# Reading an antibody interface on a Bacillota nucleotidyltransferase domain

The surface covered by this antibody Fv combines a helical face, a neighbouring strand and a few loop residues, with hydrophobic and charged side chains lying close together. It belongs to a polymerase beta nucleotidyltransferase domain-containing protein from Bacillota. All structures and binding effects here are computed, and none comes from experiment.

Target sequence: MIRASGDFEEIFGVHAAQMLEICRAIKALPDVEKIVLFGSFAKGNAKKQSDIDLAVFFDASDARLLRQYRQLARICVNATLDIQVQPFHTYELATPCGIIEEIEAYGLELCP

Starting design: VH: QVQLVQSGAEVKKPGASVKVSCKASGYNFTKSFMNWVRQAPGQGLEWIGWIFIFSLNIKYNEKFKGRVTMTRDTSISTAYMELSRLRSDDTAVYYCATLLFQTPEEKEYWGQGTLVTVSS VL: DIQMTQSPSSLSASVGDRVTITCKASQNIDDELAWFQQKPGKAPKALIYSADTLYSGVPSRFSGSGSGTDFTLTISSLQPEDFATYYCQQLENLPFTFGQGTKLEIK

Backbone model:
Amino acid sequence: MIRASGDFEEIFGVHAAQMLEICRAIKALPDVEKIVLFGSFAKGNAKKQSDIDLAVFFDASDARLLRQYRQLARICVNATLDIQVQPFHTYELATPCGIIEEIEAYGLELCP
Amino acid sequence: QVQLVQSGAEVKKPGASVKVSCKASGYNFTKSFMNWVRQAPGQGLEWIGWIFIFSLNIKYNEKFKGRVTMTRDTSISTAYMELSRLRSDDTAVYYCATLLFQTPEEKEYWGQGTLVTVSS
Amino acid sequence: DIQMTQSPSSLSASVGDRVTITCKASQNIDDELAWFQQKPGKAPKALIYSADTLYSGVPSRFSGSGSGTDFTLTISSLQPEDFATYYCQQLENLPFTFGQGTKLEIK
């Protein structure tokens, strides 16, 4: 089950302010339903060189996915840490398989 | 250096299948997307479909009605487009393309193209 | 499917000319239009996305405008290397369709 994230400083350390700014910028995009942190930062075992893994769920036409990918990449490209951002459609949560199962099990929702 | 290298030219008979490969290097292939486009000789461009490598969100142009399959192998950073039940009007150069972001730049990268010739 | 119609089909112009190519969509595509350049024997090169935004490394003499159904690519001062075929593509609805192309020849 995806849970709300706790304190950004505990999760992201010195990067907390930047991650909050990025999360707010993503939430400002059209049709964003949910932002979910997964991978090592969500599990609490991130190392100094770990990527930040974000899944962003949109409630819009499938045709929009490439536009959404572009928008996310622009927001994240200048971050201090490497952010690996992936767009999804919200309906993918209804039939979880593959990486969606991992997101459902360990994911932390950011900026709910 | 970002590079997309496609498999070599192929000659096929009607009814056969072809599988075109597109090997990526110089970027994070798994977290990316791949577009497929074709161009018949002397003609314009035609979108075939896309594949998001990580999420496996795949969309096909309905024109190909179950004749096209897009796959990938992340262990060798390679995307594939397979077209079955080939017809002579499938003769074209087939391209893979991706969109990447590097600070501060956004750039499209294209493979060199793969000529597929379908003749009796 | 959304039909994309380019005008003209071909044109000849001189170095230094201002060149305009148009693309018309059969239905509203908002700003979801891209422009491509293709030279003989080469893969296409993306120039513009979202109707008016240049990709990195594209010369500033290229510009795009329009929204809805009517779109324009402009080359403000034609250079010898701009001899090519130009395509528009809509990205509003699947399948993502291209225009038939405009061949630009230099006099």

Binder residues are labelled VH or VL, and unlabelled residues belong to the target. Numbering runs sequentially along each chain instead of following an antibody scheme. Each mutant is built on, and compared with, the best design so far, called the incumbent.

## 1. VL L91D

Q: VL L91, in CDR-L3, only grazes A63 and L66. What happens when it becomes aspartate?

A: Predicted affinity is essentially unchanged, and the starting design remains the incumbent. The aspartate brushes A63 and finds no charged partner. Nearby, VL E92 gains a salt bridge to R67, while VL D31 loses its bridge to R67 and VL E32 its bridge to R64. The leucine probably contributes little, and the acids seem able to trade partners.

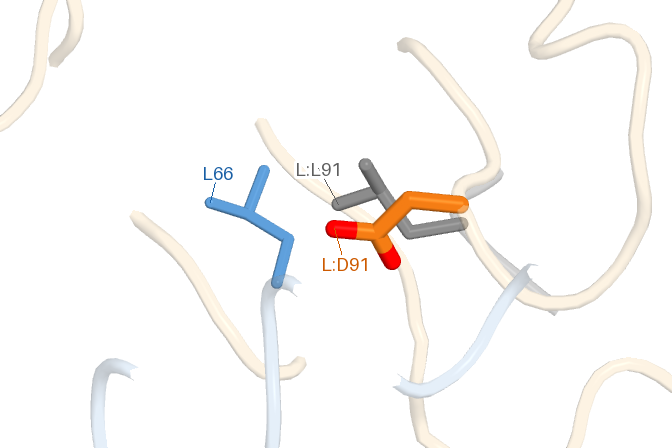
VL L91D near target L66, with the old side chain gray, the new one orange and the target's residues blue. Here and below, any dashes link polar atoms that lie close in one sampled model; only those that persist from model to model count as bonds in the text.

## 2. VH S32F

Q: VH S32, in CDR-H1, sits at the very edge of Y69. How does a phenylalanine fare here?

A: Predicted affinity decreases, so the replacement is dropped. The ring only skims Y69 and Q86. VH P104 gains contact with V77, but VH W50 loses A63. The added bulk may disturb the loop without earning useful packing.

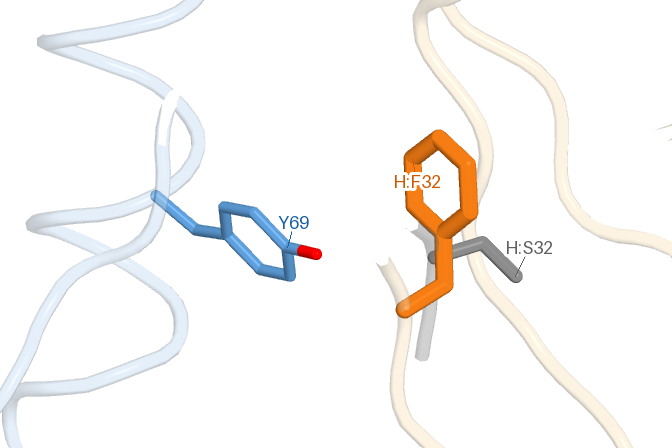
VH S32F beside target Y69.

## 3. VH Q102V

Q: VH Q102, in CDR-H3, makes faint contact with V77. What does a valine do in its place?

A: The change is neutral for predicted affinity, and the incumbent stays. The shorter side chain has no consistent target contact, suggesting that this position carries little of the interface in the present design.

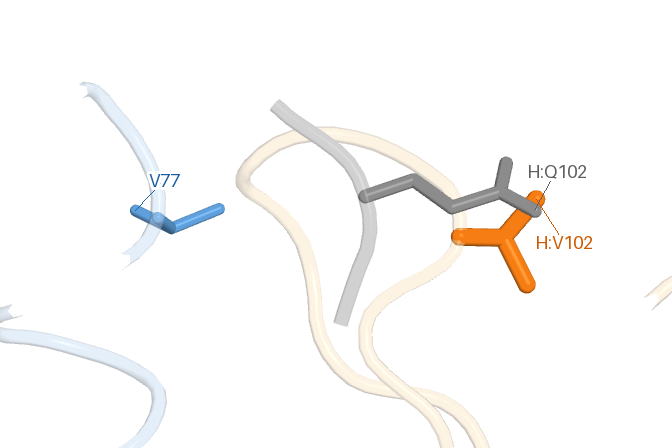
VH Q102V near target V77.

## 4. VH N57R/F101W

Q: VH N57, in CDR-H2, rests against L65, while VH F101, in CDR-H3, lies across Y69, R70, A73 and R74. What follows from enlarging both?

A: The pair decreases predicted affinity and is discarded. The arginine forms salt bridges with D62 and E92 and touches L65 and F88. The tryptophan keeps Y69 and A73 but gives up R70 and R74, and VH K31 loses its backbone hydrogen bond to Q86. A poorer fit along the helix may outweigh the new charge pairs, though neither replacement is tested alone.

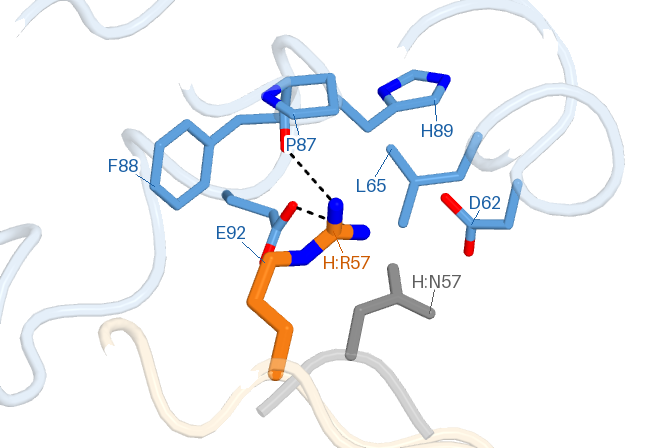
VH N57R among target D62, L65, P87, F88, H89 and E92.

## 5. VL Y49F

Q: The framework residue VL Y49 leans on R70 and R74 and hydrogen-bonds to R74. Does removing its hydroxyl matter?

A: Predicted affinity holds steady, and the tyrosine stays for now. Phenylalanine retains R70 but loses contact with R74. That hydrogen bond appears dispensable, perhaps because water can satisfy the arginine about as well.

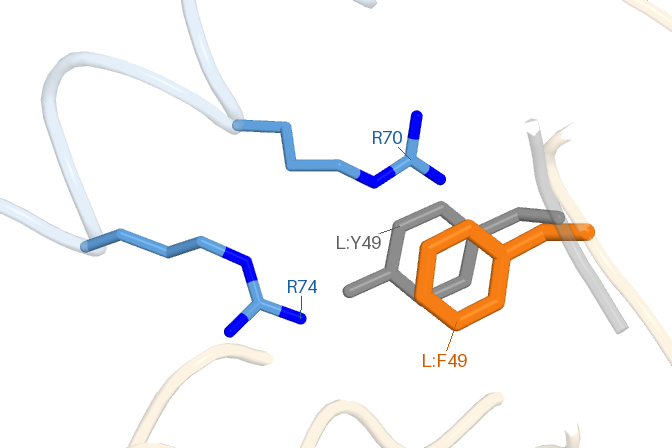
VL Y49F beside target R70 and R74.

## 6. VH K31N

Q: VH K31, in CDR-H1, forms a salt bridge with D53, lies against Q84 and makes a backbone hydrogen bond to Q86. How does a neutral asparagine compare?

A: The two are about level in predicted affinity, so lysine is retained. Asparagine loses the salt bridge but stays against Q84, hydrogen-bonds to Q84 and Q86, and makes a backbone hydrogen bond to Y69. These polar contacts plausibly make up for the missing charge.

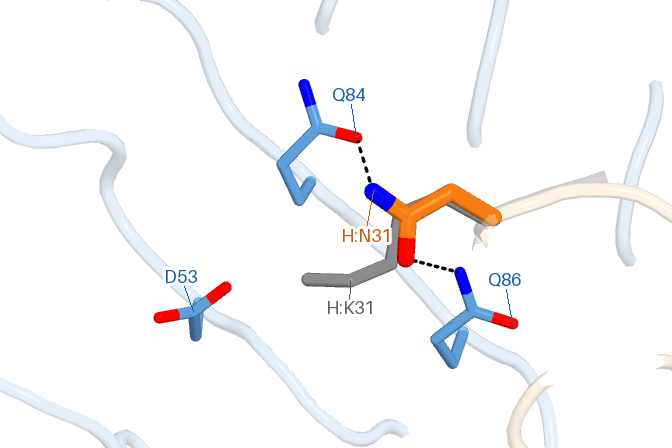
VH K31N with target D53, Q84 and Q86.

## 7. VH T103S/E106T

Q: In CDR-H3, VH T103 hydrogen-bonds to the backbone of V77, and VH E106 lies against R70 and forms salt bridges with R70 and R74. What is the effect of shortening both?

A: Predicted affinity scarcely moves, and the incumbent is unchanged. Serine preserves the bond to V77 and nestles against it, whereas the new threonine has no lasting target contact. The glutamate's salt bridges may be worth less than they look, although gains elsewhere, such as VH W50 reaching L66, could mask a cost.

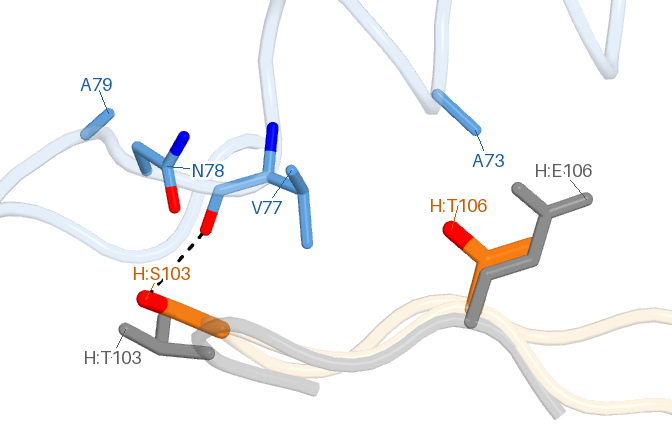
VH T103S/E106T near target A73, V77, N78 and A79, with the old binder laid onto the new pose.

## 8. VH L99P / VL Y49L

Q: VH L99, in CDR-H3, lightly brushes L66, Y69 and R70, and VL Y49 contacts R70 and R74. What do proline and leucine bring together?

A: Predicted affinity increases, and this mutant becomes the incumbent. The proline makes no regular target contact, and the leucine keeps only R70. VH P104 gains V77, while VH F101 loses A73 and VL Y55 its hydrogen bond to R70. These contacts do not explain the gain. Proline might steady CDR-H3, or leucine might fit better beside R70, but their contributions cannot be separated.

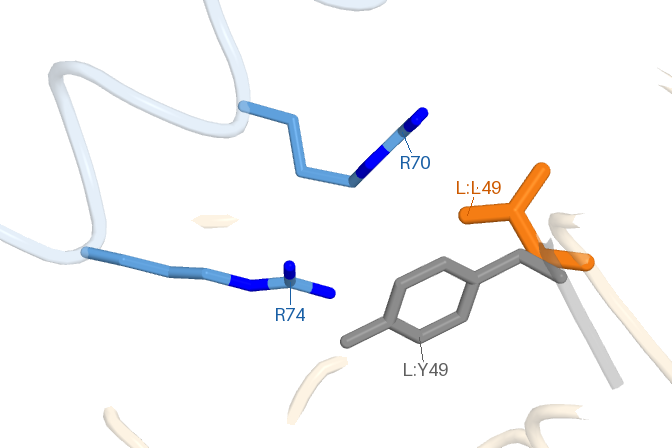
VL Y49L beside target R70 and R74.

## 9. VL L91D/L94I

Q: In CDR-L3, VL L91 now just grazes A63, while VL L94 sits against it. How does an aspartate at the first position combine with an isoleucine at the second?

A: The result is a decrease in predicted affinity, and both leucines stay. The aspartate forms a salt bridge with R70, and the isoleucine still touches A63, so the contacts offer no clear cause. VL L91D was neutral in mutant 1, which casts suspicion on isoleucine's branching close to the backbone, but the incumbent has also changed since then.

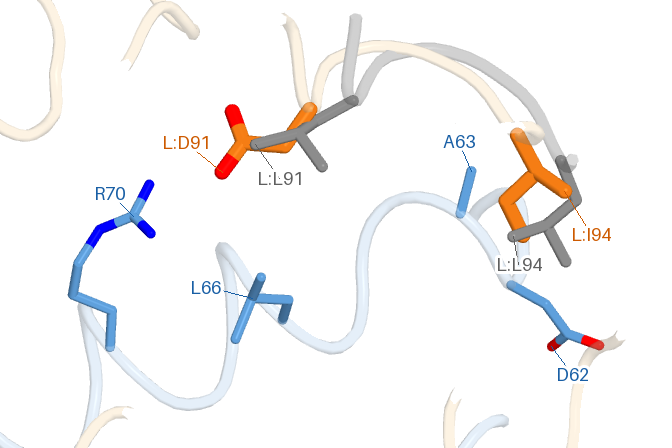
VL L91D/L94I with target D62, A63, L66 and R70.

## 10. VH S32M / VL L94K

Q: VH S32 has marginal contact with Y69, and VL L94 covers A63. What comes of two long, flexible side chains, methionine and lysine?

A: Predicted affinity decreases, leaving the incumbent in place. Methionine finds no stable partner, and lysine only skims D62 and A63, without a salt bridge. VH W50 also loses A63. Reduced hydrophobic cover there and crowding at VH position 32 are both plausible causes.

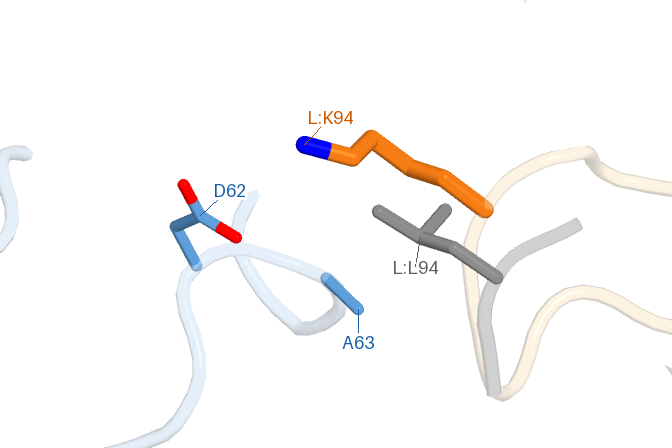
VL L94K near target D62 and A63.

## 11. VH N57H

Q: In the incumbent, VH N57 is only loosely in touch with L65 and E92. What does histidine change?

A: There is no appreciable shift in predicted affinity, so asparagine remains. The ring settles against L65, F88 and E92 and hydrogen-bonds to E92, while VH W50 loses A63. As with arginine in mutant 4, a richer set of contacts here brings no overall benefit, possibly because it is offset elsewhere.

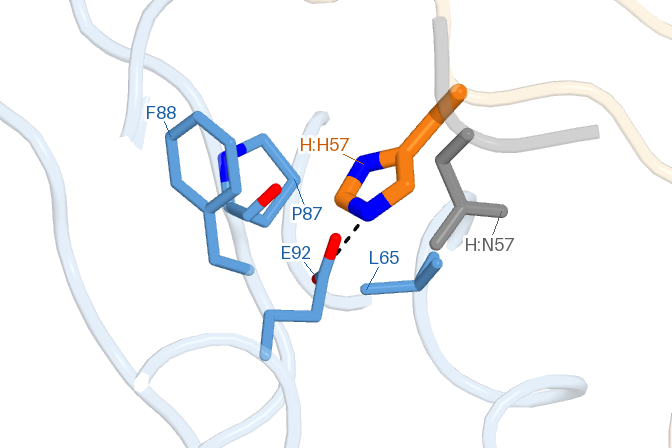
VH N57H among target L65, P87, F88 and E92.

## 12. VH K31R

Q: VH K31 now pairs with D51, rests on Q84 and makes a backbone hydrogen bond to Y69. Does it matter which basic residue sits here?

A: Arginine increases predicted affinity and is carried forward. It keeps the Y69 and Q84 contacts, forms its salt bridge with D82 in this model, and adds a hydrogen bond to Q84 and a backbone one to Q86. VH Q102 also engages A73, V77 and the backbone of I83. The guanidinium group probably suits this acidic, polar patch by combining charge, which asparagine lacks, with more hydrogen-bonding capacity than lysine.

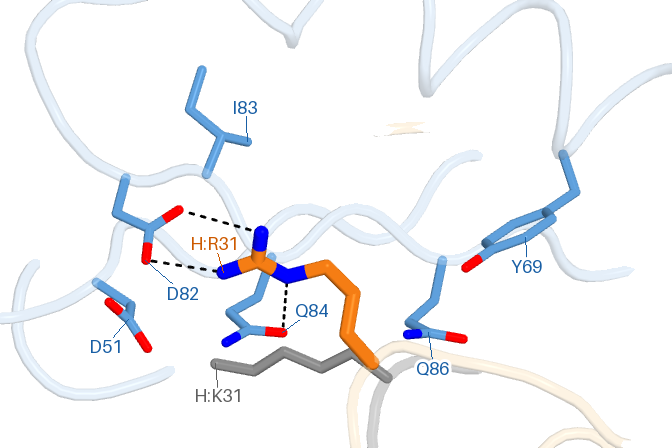
VH K31R with target D51, Y69, D82, I83, Q84 and Q86.

## 13. VH F33V

Q: VH F33, in CDR-H1, presses against L66 and Y69. What happens when its ring gives way to valine?

A: Predicted affinity increases, giving a new incumbent. Valine still reaches both L66 and Y69, while the salt bridges from VL D30 to R64 and VL D31 to R67 disappear. No added contact accounts for the gain, but a compact hydrophobic group may sit against this helix with less strain.

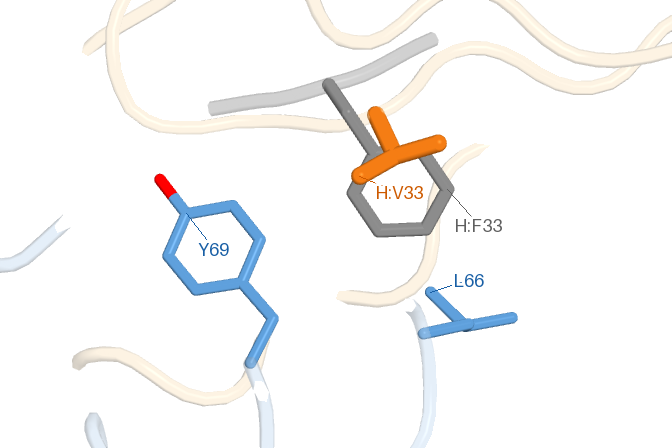
VH F33V against target L66 and Y69.

## 14. VH S32W

Q: VH S32 still lies at the fringe of Y69. With valine now next door, how does tryptophan fare?

A: This replacement decreases predicted affinity and is not kept. Tryptophan meets Y69 with both packing and a backbone hydrogen bond, but VH F101 loses its own contact with Y69. Together with the phenylalanine and methionine mutants, this suggests that bulk here unsettles neighbouring interactions.

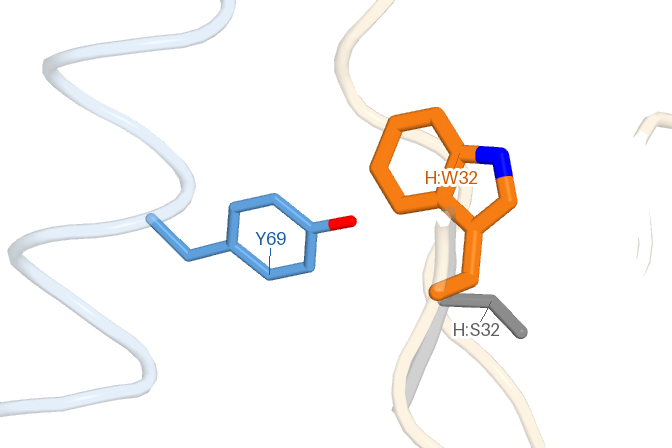
VH S32W beside target Y69.

## 15. VH T30I

Q: VH T30, in CDR-H1, makes glancing contact with Y69, Q84 and Q86. What is the effect of a nonpolar isoleucine?

A: Predicted affinity stays much the same, as does the incumbent. Isoleucine merely brushes Q84 and Q86, so the position seems too peripheral for extra hydrophobic surface to count.

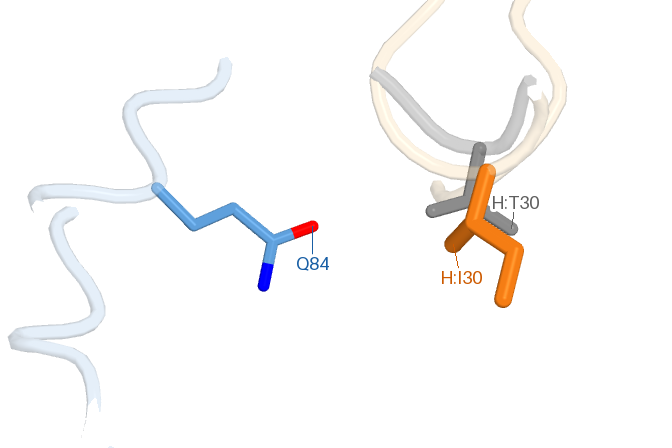
VH T30I near target Q84.

## 16. VH F52Y / VL E92D

Q: VH F52, in CDR-H2, sits among L65, Y69 and P87, and VL E92, in CDR-L3, forms salt bridges with R64 and R67. What do two conservative replacements do?

A: Predicted affinity decreases sharply, and the pair is rejected. Tyrosine keeps L65 and hydrogen-bonds to the backbone of L66, but loses Y69 and P87. The shorter aspartate holds R64 and lets go of R67. VH W50 also slips off A63 and L66, and VH R31 loses a salt bridge to D51. The hydroxyl may force the ring out of a snug hydrophobic site, though the aspartate could share or carry the cost.

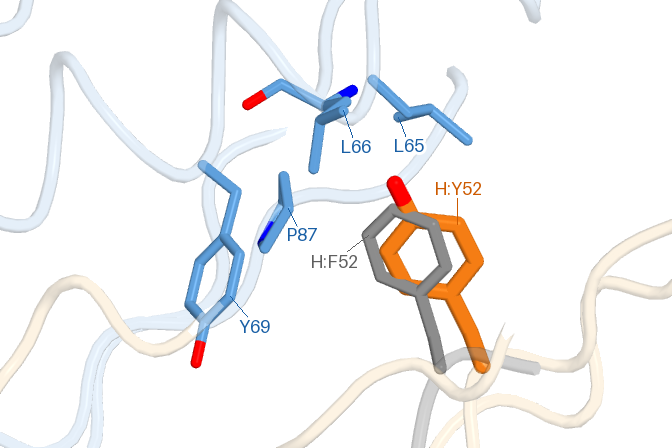
VH F52Y among target L65, L66, Y69 and P87.

## 17. VH S32T / VL F96H

Q: VH S32 borders Y69, and VL F96, in CDR-L3, rests on A63. How do threonine and histidine perform together?

A: They leave predicted affinity roughly where it was, and neither is adopted. Threonine makes firmer contact with Y69, while histidine leaves A63 and only grazes L66. VH V33 loses Y69, and VL E32 gains a salt bridge to R70. A small residue seems tolerable at VH position 32, although opposing effects of the two replacements could be cancelling.

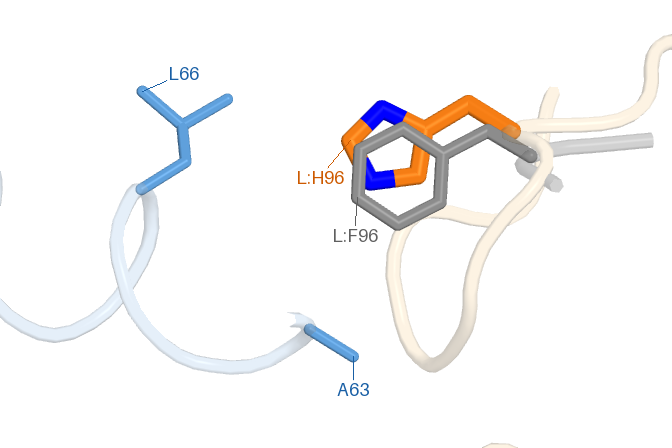
VL F96H near target A63 and L66.

## 18. VH E106G

Q: VH E106 lies along R70 and forms a salt bridge with R74. What happens without its side chain?

A: Predicted affinity is little affected, and the incumbent stands. Glycine hardly reaches R74, but VH F101, VH T103 and VH P104 gain backbone hydrogen bonds to that arginine. The loop's backbone may substitute for the acid, which also appeared dispensable in mutant 7.

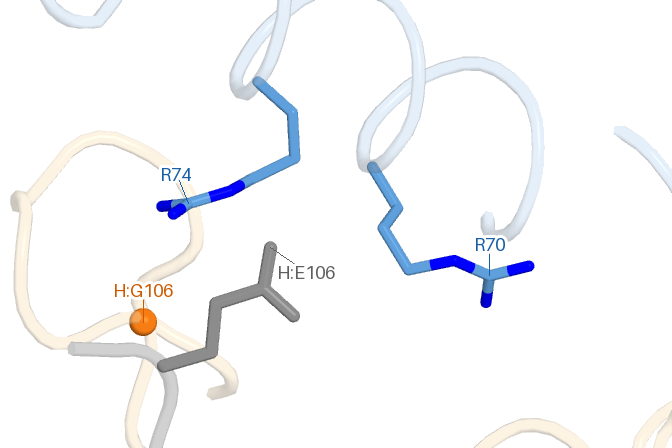
VH E106G near target R70 and R74.

## The resulting design and what the target wants

The best design is mutant 13, carrying VH K31R/F33V/L99P and VL Y49L. Its predicted affinity shows a large increase over the start, and its interface is modelled with confidence.

Final design: VH: QVQLVQSGAEVKKPGASVKVSCKASGYNFTRSVMNWVRQAPGQGLEWIGWIFIFSLNIKYNEKFKGRVTMTRDTSISTAYMELSRLRSDDTAVYYCATPLFQTPEEKEYWGQGTLVTVSS VL: DIQMTQSPSSLSASVGDRVTITCKASQNIDDELAWFQQKPGKAPKALILSADTLYSGVPSRFSGSGSGTDFTLTISSLQPEDFATYYCQQLENLPFTFGQGTKLEIK

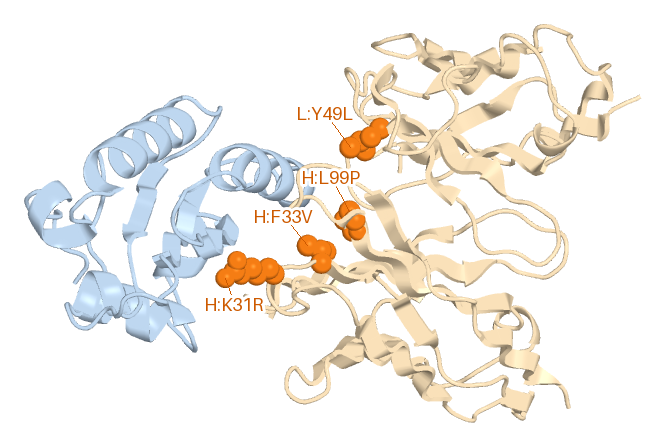
The whole final complex, with the target pale blue, the binder pale orange and the side chains that differ from the start as orange spheres.

The predictions favor a close-fitting hydrophobic centre over A63, L65, L66 and Y69. VH W50, VH F52, VH F101 and VL L94 supply much of it, with a compact valine preferred to phenylalanine at VH position 33. VH F54 extends the cover to F38, Q84, Q86 and I99, though it is never varied.

At the polar edge, they favor arginine at VH position 31, which reaches both D51 and D82 in the final model. VH P99 and VL L49 are supported as a pair. VL E32 and VL E92 complement the basic patch at R64 and R67, and VH K59 pairs with D62, while the acid at VH position 106 appears optional.

The predictions argue against bulk at VH position 32 and against the combination of VH F52Y with VL E92D. They also advise caution in altering VH F101 or VL L94, although those changes are seen only in pairs. Extra salt bridges and hydrogen bonds are an unreliable guide to predicted affinity on this surface, and are best sought where the hydrophobic fit stays intact.